# Editing a nanobody against a ComEA family protein from Paenibacillus

A lone tyrosine supplies the only aromatic ring in the binding site studied here. The site belongs to a ComEA family DNA-binding protein from Paenibacillus, or possibly one domain of it, and spans an extended stretch near the N-terminus, parts of helices and an adjoining loop. All structures and binding effects described below were computed, and none was measured.

Target sequence: MNDSVIPSVSGEKKVNINTATAAELMELPGVGAKKAEAILNYRNQHGLFKRVNDLDRVKGIGAKMLAKMKPYVSL

Starting nanobody sequence: QVQLQESGGGLVQPGGSLRLSCAASGSLSSINTMGWYRQTPGNQRELVATINSDGDILYADSLKGRFTISRENAENTVYLQMNSLKPEDTAIYYCKYVEPIGVLTMAAYWGQGTQVTVSS

Computed backbone of the complex, before any changes:
Amino acid sequence: MNDSVIPSVSGEKKVNINTATAAELMELPGVGAKKAEAILNYRNQHGLFKRVNDLDRVKGIGAKMLAKMKPYVSL
Amino acid sequence: QVQLQESGGGLVQPGGSLRLSCAASGSLSSINTMGWYRQTPGNQRELVATINSDGDILYADSLKGRFTISRENAENTVYLQMNSLKPEDTAIYYCKYVEPIGVLTMAAYWGQGTQVTVSS
């Protein structure tokens, strides 16, 4: 019997905005299904994000929203 | 630390229904996401449904309309109502809990899994 009975933290890590699925994006504070879709749509239309701050170009993500999610994202 | 306790799996005939539950306990953040993933032998876990603490929901496209996720924030419990079950729904269903932690990172926790078997 392995020790899987008590779950451990599977990753103290950030959400990669260039590879994340909609479900993974939704794990970010303040990101619901619509914002997750908007991030994916932007990525599909404009290519990979080059800077985290470019998230404010996504519909529905302004400066206040970006500040909330920024600690938990990566490229 | 967060502990997850899953229940509600079992054996059911095709066309039947099951309701899974997952209760989170321990030191919980008020901001979190909970969801259900499933896994068959030889395959990776796949999304079933997820719901955040604001109540926003996402379903896997192929399961939309048959499965319903809901949550009771006061008890930090998430439910998956599974209707019109098919043999291909046979899998181990895992609860996932994700929250921000104080070192500016995310923490993900997985339950031990509950078996759902759909067979005549």

Residues are numbered sequentially along each chain, without an antibody numbering scheme. In the starting model, the binder's CDR2 lay against target residues A22, A23, M26, V31 and G32, while its CDR3 followed the stretch from V9 to K13 and reached E27 and Y72. Each trial edited the best design so far, called the current lead, and was compared with it.

## 1. V98→M/Y109→F

V98→M/Y109→F, both in the binder's CDR3, was expected to lower affinity sharply. V98 had rested against the target's E27, and Y109 against its V9. Methionine replaced a compact, branched side chain with a long, flexible one, while phenylalanine removed a hydroxyl. The variant could not be placed reliably on the target, so neither edit could be singled out, and the starting design remained the current lead.

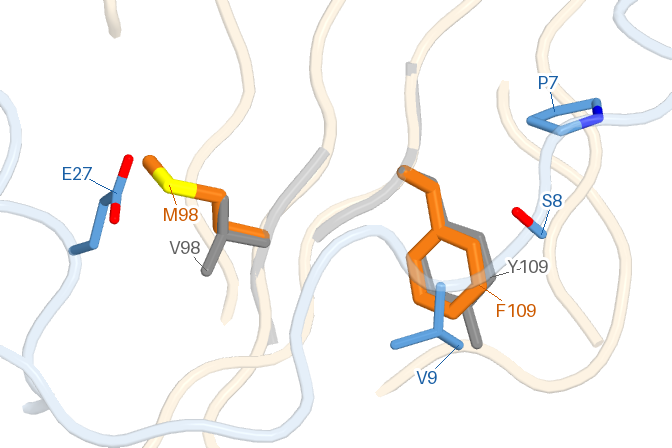
V98→M/Y109→F laid onto the earlier pose near target P7, S8, V9 and E27, with old side chains in gray, new ones in orange and target residues in blue. Throughout, dashed lines are the polar contacts of just the one model drawn; the text goes by what most predictions agree on, which may be fewer bonds.

## 2. V98→R/A107→Y

Set against the current lead, the V98→R/A107→Y variant was predicted to bind far more weakly. Arginine might in principle have paired with the target's E27, but the binder's K96 already did so. Tyrosine added a large ring where CDR3 residue A107 had only grazed the target's G11. Crowding at either position was plausible, although no dependable complex emerged to show it.

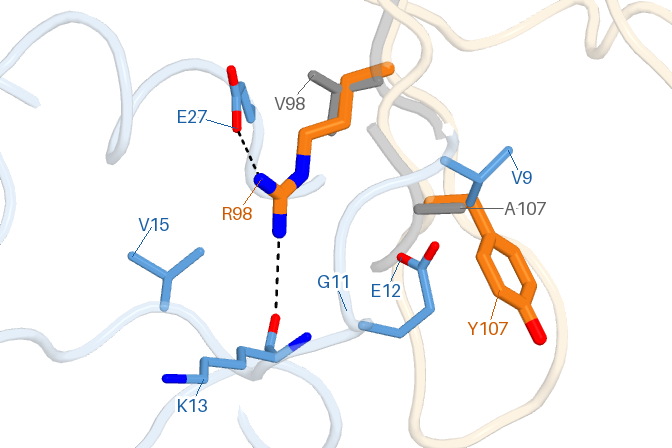
V98→R/A107→Y near target V9, G11, E12, K13, V15 and E27.

## 3. V98→L/L104→Y

The V98→L/L104→Y variant was expected to bind much less tightly than the current lead. Leucine kept position 98 hydrophobic beside the target's E27, but was longer than valine and branched farther from the backbone. Tyrosine enlarged a CDR3 residue that had merely brushed target K14, P71 and Y72. The binding mode became uncertain, suggesting that added hydrophobic bulk was not enough here.

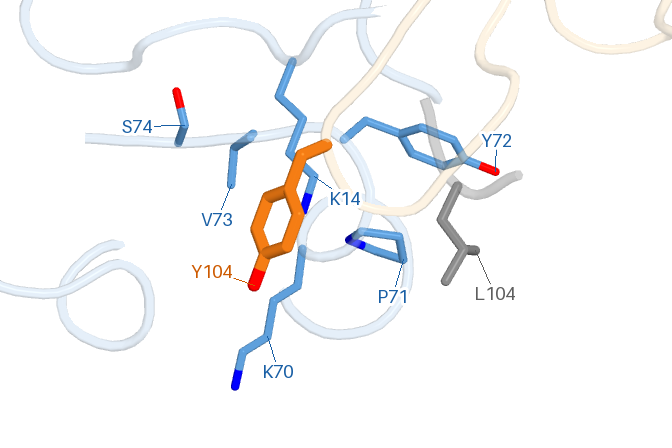
L104→Y laid onto the earlier pose near target K14, P71 and Y72.

## 4. N52→E/D56→K

N52→E/D56→K in CDR2 was predicted to reduce affinity severely. The binder's N52 had hydrogen-bonded to the backbone of target V31, and D56 had lain against G32. Glutamate lacks asparagine's hydrogen-bond donor, and lysine brought positive charge toward a region carrying the target's K34 and K35. Either change might have been unfavorable, but the model offered no trustworthy arrangement to examine.

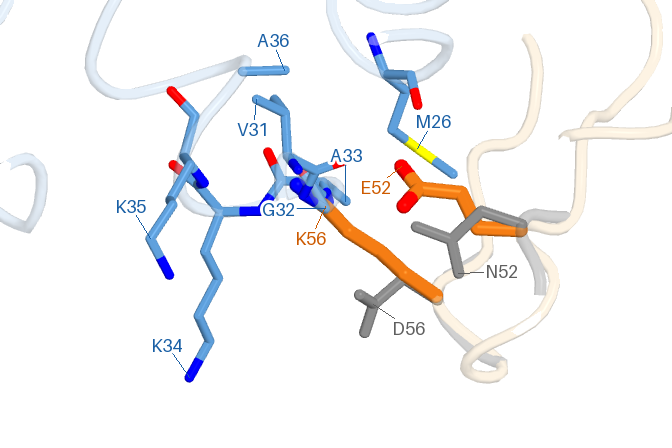
N52→E/D56→K laid onto the earlier pose near target M26, V31, G32, K34 and K35.

## 5. L58→I/A108→E

Compared with the current lead, the L58→I/A108→E variant bound more tightly in the prediction. In CDR2, I58 kept leucine's contacts with target A22 and M26 but exchanged A23 for A33. In CDR3, A108 had made a backbone-to-backbone hydrogen bond with target S10. E108 made one with G11 instead, and its side chain lay along K13 and formed a salt bridge with it.

Elsewhere, binder P100 gained contact with target P29, and M106 with K13, while binder T33 lost its hydrogen bond to the M26 backbone and T50 its contact with M26. The new charge pair plausibly outweighed E108's proximity to the like-charged E27, although the edits were not tested separately. Both were carried forward in the new current lead.

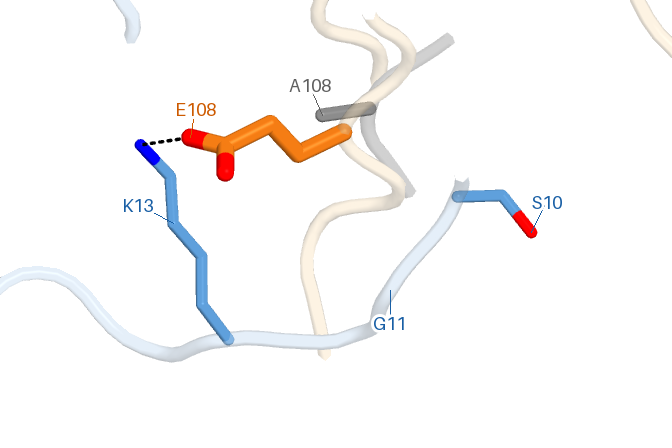
A108→E with target S10, G11 and K13.

## 6. P100→Y/T105→L

The P100→Y/T105→L variant was predicted to hold the target far less tightly than the current lead. In CDR3, Y100 kept proline's contacts with target P29 and Y72, touched L28, and hydrogen-bonded to the backbones of E27 and L28. L105 lay against target E12, as threonine had.

Binder L104 gained contact with target P71, but I101 left E12, and framework residue W110 lost its backbone hydrogen bond with V9. The gains around the tyrosine may therefore have come at a cost elsewhere along the loop.

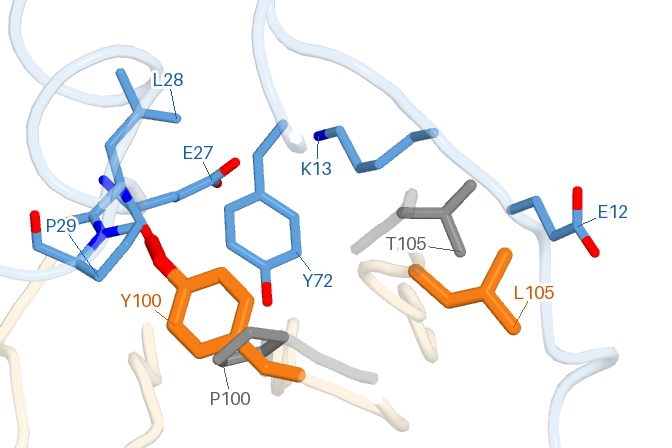
P100→Y/T105→L with target E12, K13, E27, L28, P29 and Y72.

## 7. V98→I/Y109→L

V98→I/Y109→L was expected to lower affinity, though not drastically. Binder I98 retained the contact with target E27 and added K13, while L109 touched S8 as well as S10, the tyrosine's partner in the current lead. Binder V103 also reached target P71.

These added contacts did not explain the decline. Isoleucine, which branches at the same carbon as valine, did allow a defined complex where methionine, arginine and leucine had not, but the accompanying edits differed each time.

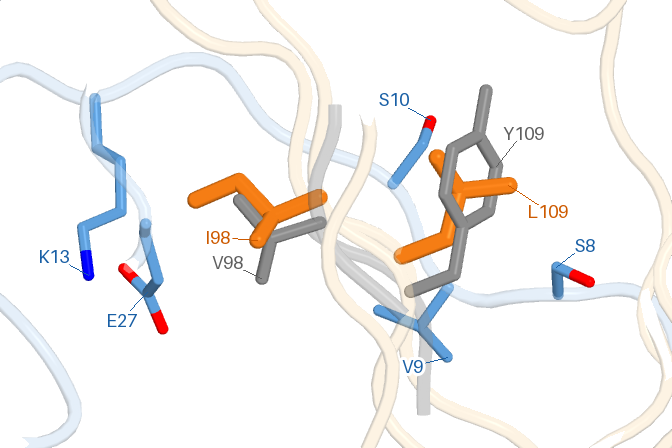
V98→I/Y109→L with target S8, V9, S10, K13 and E27.

## 8. P100→Y/G102→N

Relative to the current lead, the P100→Y/G102→N variant was computed to bind much more weakly. Binder Y100 again hydrogen-bonded to the backbones of target E27 and L28 and lay against L28, P29 and Y72. N102 preserved glycine's backbone hydrogen bond to Y72, and E108 no longer sat close to the target's E27. Nothing in these contacts accounted for so large a loss, although strain within CDR3 was a possibility.

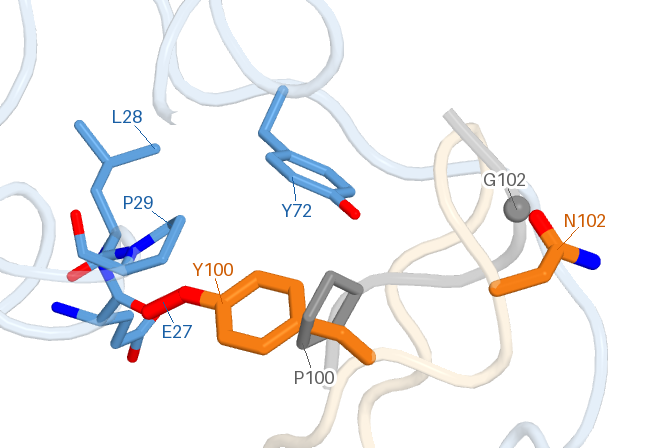
P100→Y/G102→N with target E27, L28, P29 and Y72.

## 9. K96→L/E108→D

The K96→L/E108→D variant was expected to bind far less tightly than the current lead. These CDR3 residues had formed complementary salt bridges, K96 with target E27 and E108 with target K13, although each also lay near a like charge. Leucine removed the positive charge, and aspartate shortened the reach of the negative one. No convincing complex was obtained, consistent with a need for one or both pairings.

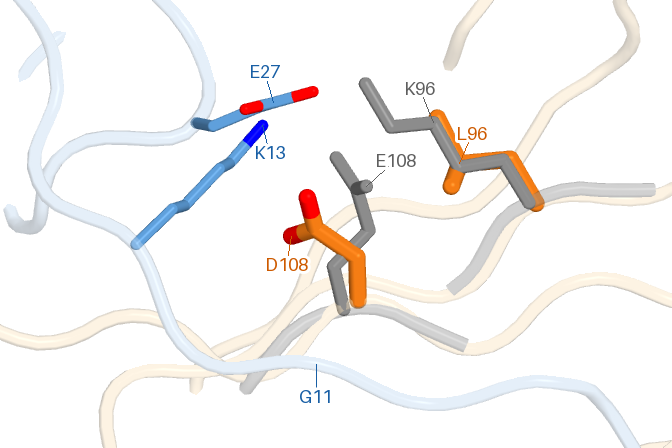
K96→L/E108→D laid onto the earlier pose near target G11, K13 and E27.

## 10. P100→M/G102→A

P100→M/G102→A was predicted to weaken binding by a clear margin. Binder M100 touched the same target residues as proline, P29 and Y72, whereas A102 lost glycine's backbone hydrogen bond to Y72 and found no lasting replacement. Binder L104 reached target P71, but W110 lost its backbone bond with V9. Exchanging both a proline and a glycine may have altered the loop's preferred shape without adding much at the interface.

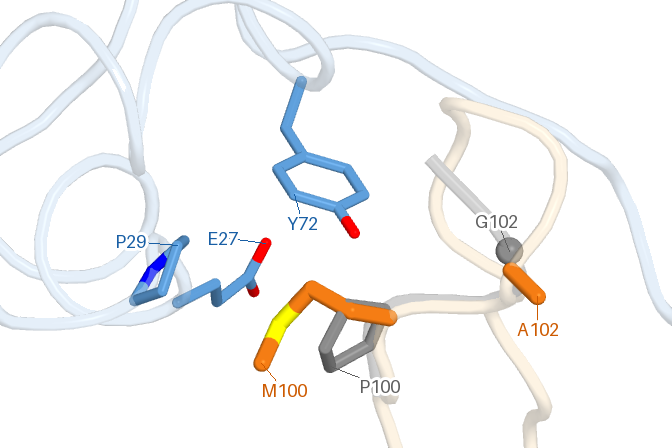
P100→M/G102→A with target E27, P29 and Y72.

## 11. I58→L/T105→P

Against the current lead, the I58→L/T105→P variant was modelled as a far weaker binder. Restoring leucine in CDR2 brought back its contact with target A23 in place of A33, along with binder T50's contact with M26. P105 touched target K13 and K14 in addition to E12, while binder I101 left E12.

Proline restricts the backbone and might have strained CDR3 next to M106, whose backbone paired with target K13. The return to leucine could also have contributed.

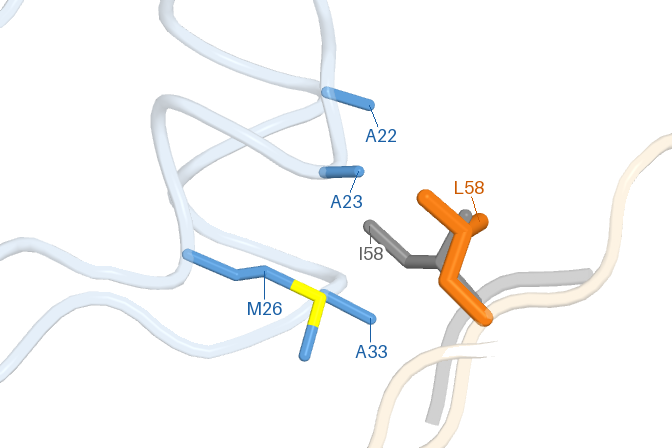
I58→L with target A22, A23, M26 and A33.

## 12. T50→W/V98→H

The T50→W/V98→H variant was predicted to bind much less tightly than the current lead. In CDR2, T50 had sat against the target's A23, and in CDR3, V98 against E27. Both edits put rings where small side chains had met the same target helix. The variant had no well-defined position on the target, and a lack of room was a reasonable inference.

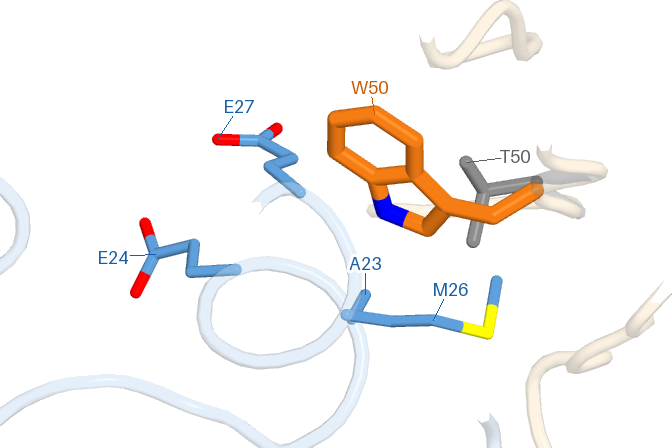
T50→W laid onto the earlier pose near target A23, E24, M26 and E27.

## 13. E99→G/P100→Y

E99→G/P100→Y in CDR3 was expected to raise affinity. Neither glutamate nor glycine at position 99 made persistent contact with the target. Y100 kept proline's contacts with target P29 and Y72 and added a hydrogen bond to the backbone of E27.

The backbone hydrogen bond to target Y72 passed from binder G102 to V103, and L104 settled against P71. Binder I101 left target E12, E108 was no longer near E27, and D56 in CDR2 gained a hydrogen bond to the A33 backbone.

Because P100→Y had fared poorly in trials 6 and 8, the tyrosine's value appeared to depend on context. Glycine may have let the loop accommodate the ring, or removing a negative charge may have helped; the partner edits in those trials could also have been harmful. This variant became the current lead.

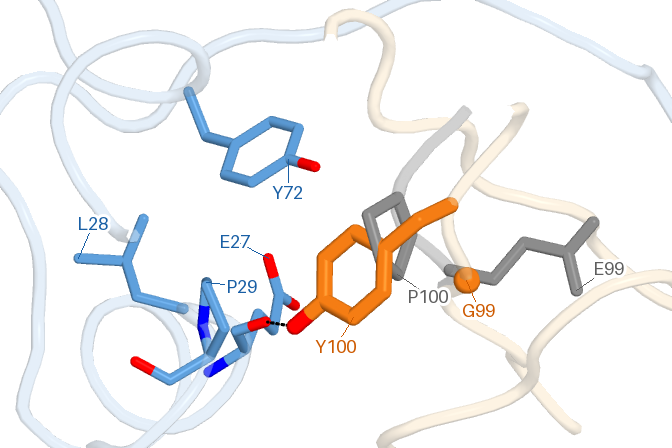
E99→G/P100→Y with target E27, L28, P29 and Y72.

## 14. N52→I/M106→E

Beside the current lead, the N52→I/M106→E variant was predicted to bind far more weakly. Binder N52 now rested against target M26. M106 paired its backbone with that of target K13 and extended its side chain among K13, V15, L28 and Y72. Glutamate would have placed a charge in these largely hydrophobic surroundings, while isoleucine removed a polar group from CDR2. No reliable complex was available to distinguish the effects.

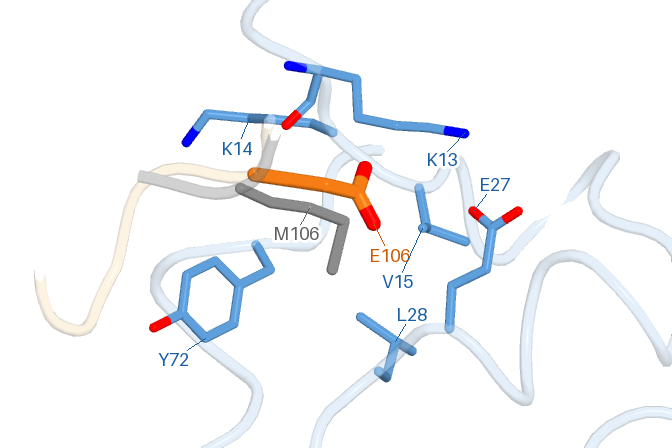
M106→E laid onto the earlier pose near target K13, V15, L28 and Y72.

## 15. N52→I/M106→A

The N52→I/M106→A variant was expected to bind much less tightly than the current lead, and its placement was unresolved. Alanine carried no charge but was too short to fill methionine's place among target V15, L28 and Y72. Loss of that packing would fit both replacements of M106. However, both variants also carried N52→I beside target M26, which alone might have been responsible.

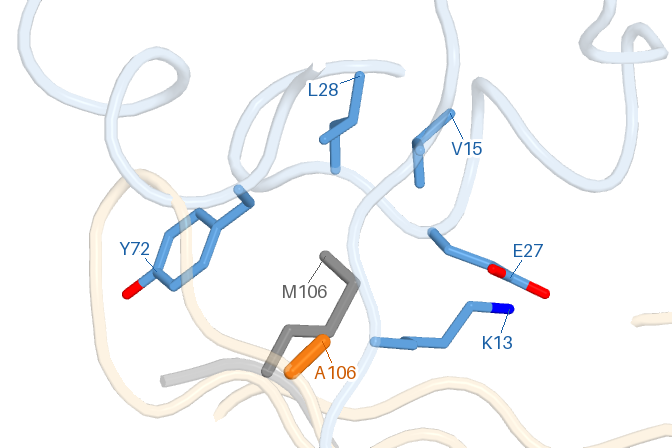
M106→A laid onto the earlier pose near target K13, V15, L28 and Y72.

## 16. N52→E/D56→V

N52→E/D56→V was predicted to lower affinity greatly. Binder D56 had lain against target G32 and hydrogen-bonded to the backbone of A33, where backbone amides at the start of a helix would suit a carboxylate. Valine offered no such acceptor, and glutamate at position 52 added length and charge beside target M26. As in trial 4, changing both CDR2 residues left no credible binding geometry.

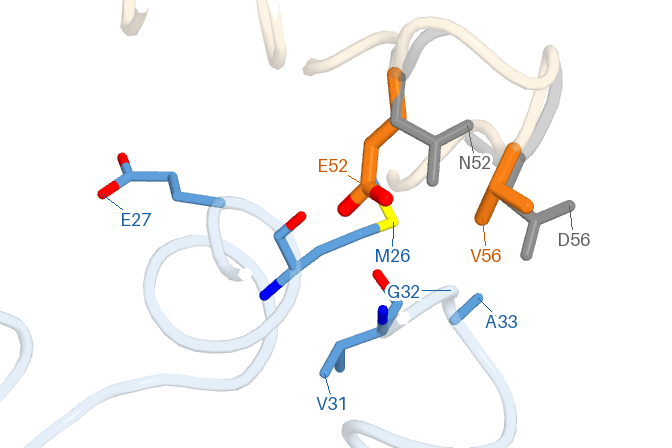
N52→E/D56→V laid onto the earlier pose near target M26, V31, G32 and A33.

## 17. N52→L/T105→D

In comparison with the current lead, the N52→L/T105→D variant was computed to bind far more weakly, with no settled orientation on the target. Binder T105 had touched target E12, so aspartate risked charge repulsion. Leucine resembled N52 in size but lacked its amide. The poor results with glutamate, isoleucine and leucine suggested that a small, neutral, polar residue suited this position beside target M26, although it was never edited alone.

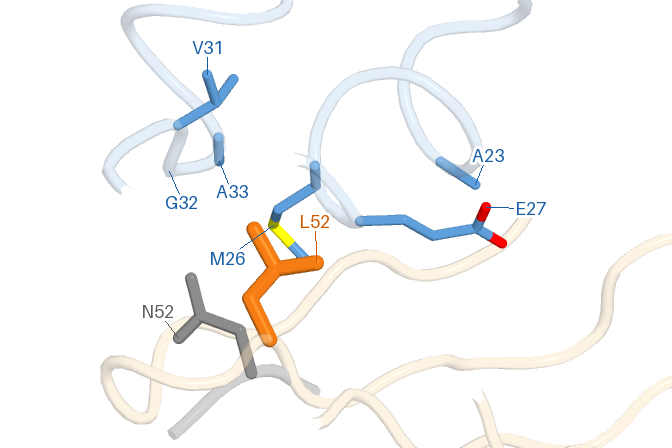
N52→L laid onto the earlier pose near target M26, V31, G32 and A33.

## 18. T33→Y/V103→L

The T33→Y/V103→L variant was expected to bind far less tightly than the current lead. In CDR1, Y33 still touched target E27, and in CDR3, L103 kept the backbone hydrogen bond to Y72. The losses lay in CDR2, where T50 parted from target A23, and both D56 and I58 from A33. The larger tyrosine may have pushed this face of the binder away, although a contribution from leucine could not be excluded.

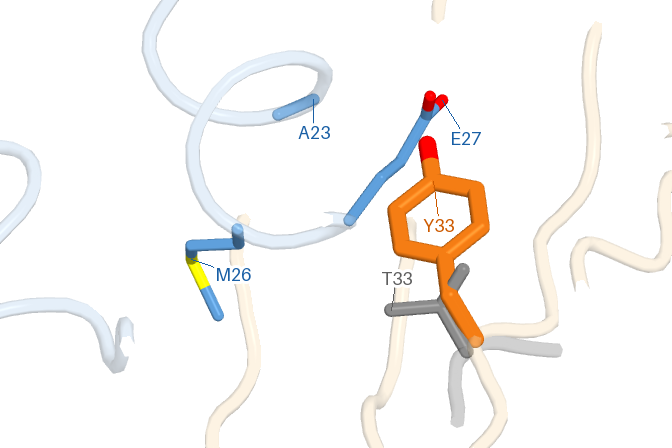
T33→Y with target A23, M26 and E27.

## The final design and what the target favors

The best design was that of trial 13, which carried L58→I/E99→G/P100→Y/A108→E. It was predicted to bind far better than the starting nanobody, and its interface was modelled with confidence.

Final nanobody sequence: QVQLQESGGGLVQPGGSLRLSCAASGSLSSINTMGWYRQTPGNQRELVATINSDGDIIYADSLKGRFTISRENAENTVYLQMNSLKPEDTAIYYCKYVGYIGVLTMAEYWGQGTQVTVSS

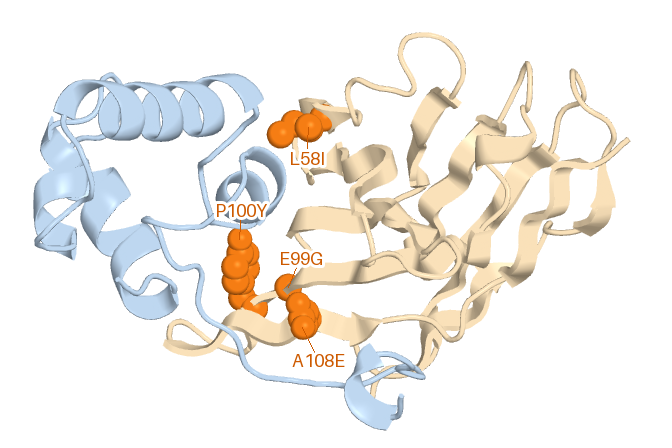
The final complex, with the target in pale blue, the binder in pale orange and the side chains that differ from the start as orange spheres.

Since every trial changed two residues, preferences at single positions remain inferences. In CDR3, the predictions favored complementary charges, with binder K96 facing target E27 and E108 facing K13. They also favored a long hydrophobic side chain, M106, among target V15, L28 and Y72, and an aromatic Y100 against P29 and Y72 when preceded by G99. Backbone hydrogen bonds secured this side of the interface, joining binder M106 to target K13, E108 to G11, V103 to Y72, and both L4 and W110 to S8.

Against the helix bearing target A22, A23, M26 and E27, the predictions favored compact side chains at binder T33, T50 and V98, a neutral amide at N52 and a branched hydrocarbon at I58, with the acidic D56 beside target G32 and A33. They argued against added bulk at binder positions 33, 50 and 98, replacement of N52, D56, T105 or M106, and disruption of the salt bridges. Above all, they favored a binder that fitted closely against the helix and followed the target's extended backbone, and gave little reward to extra contacts alone.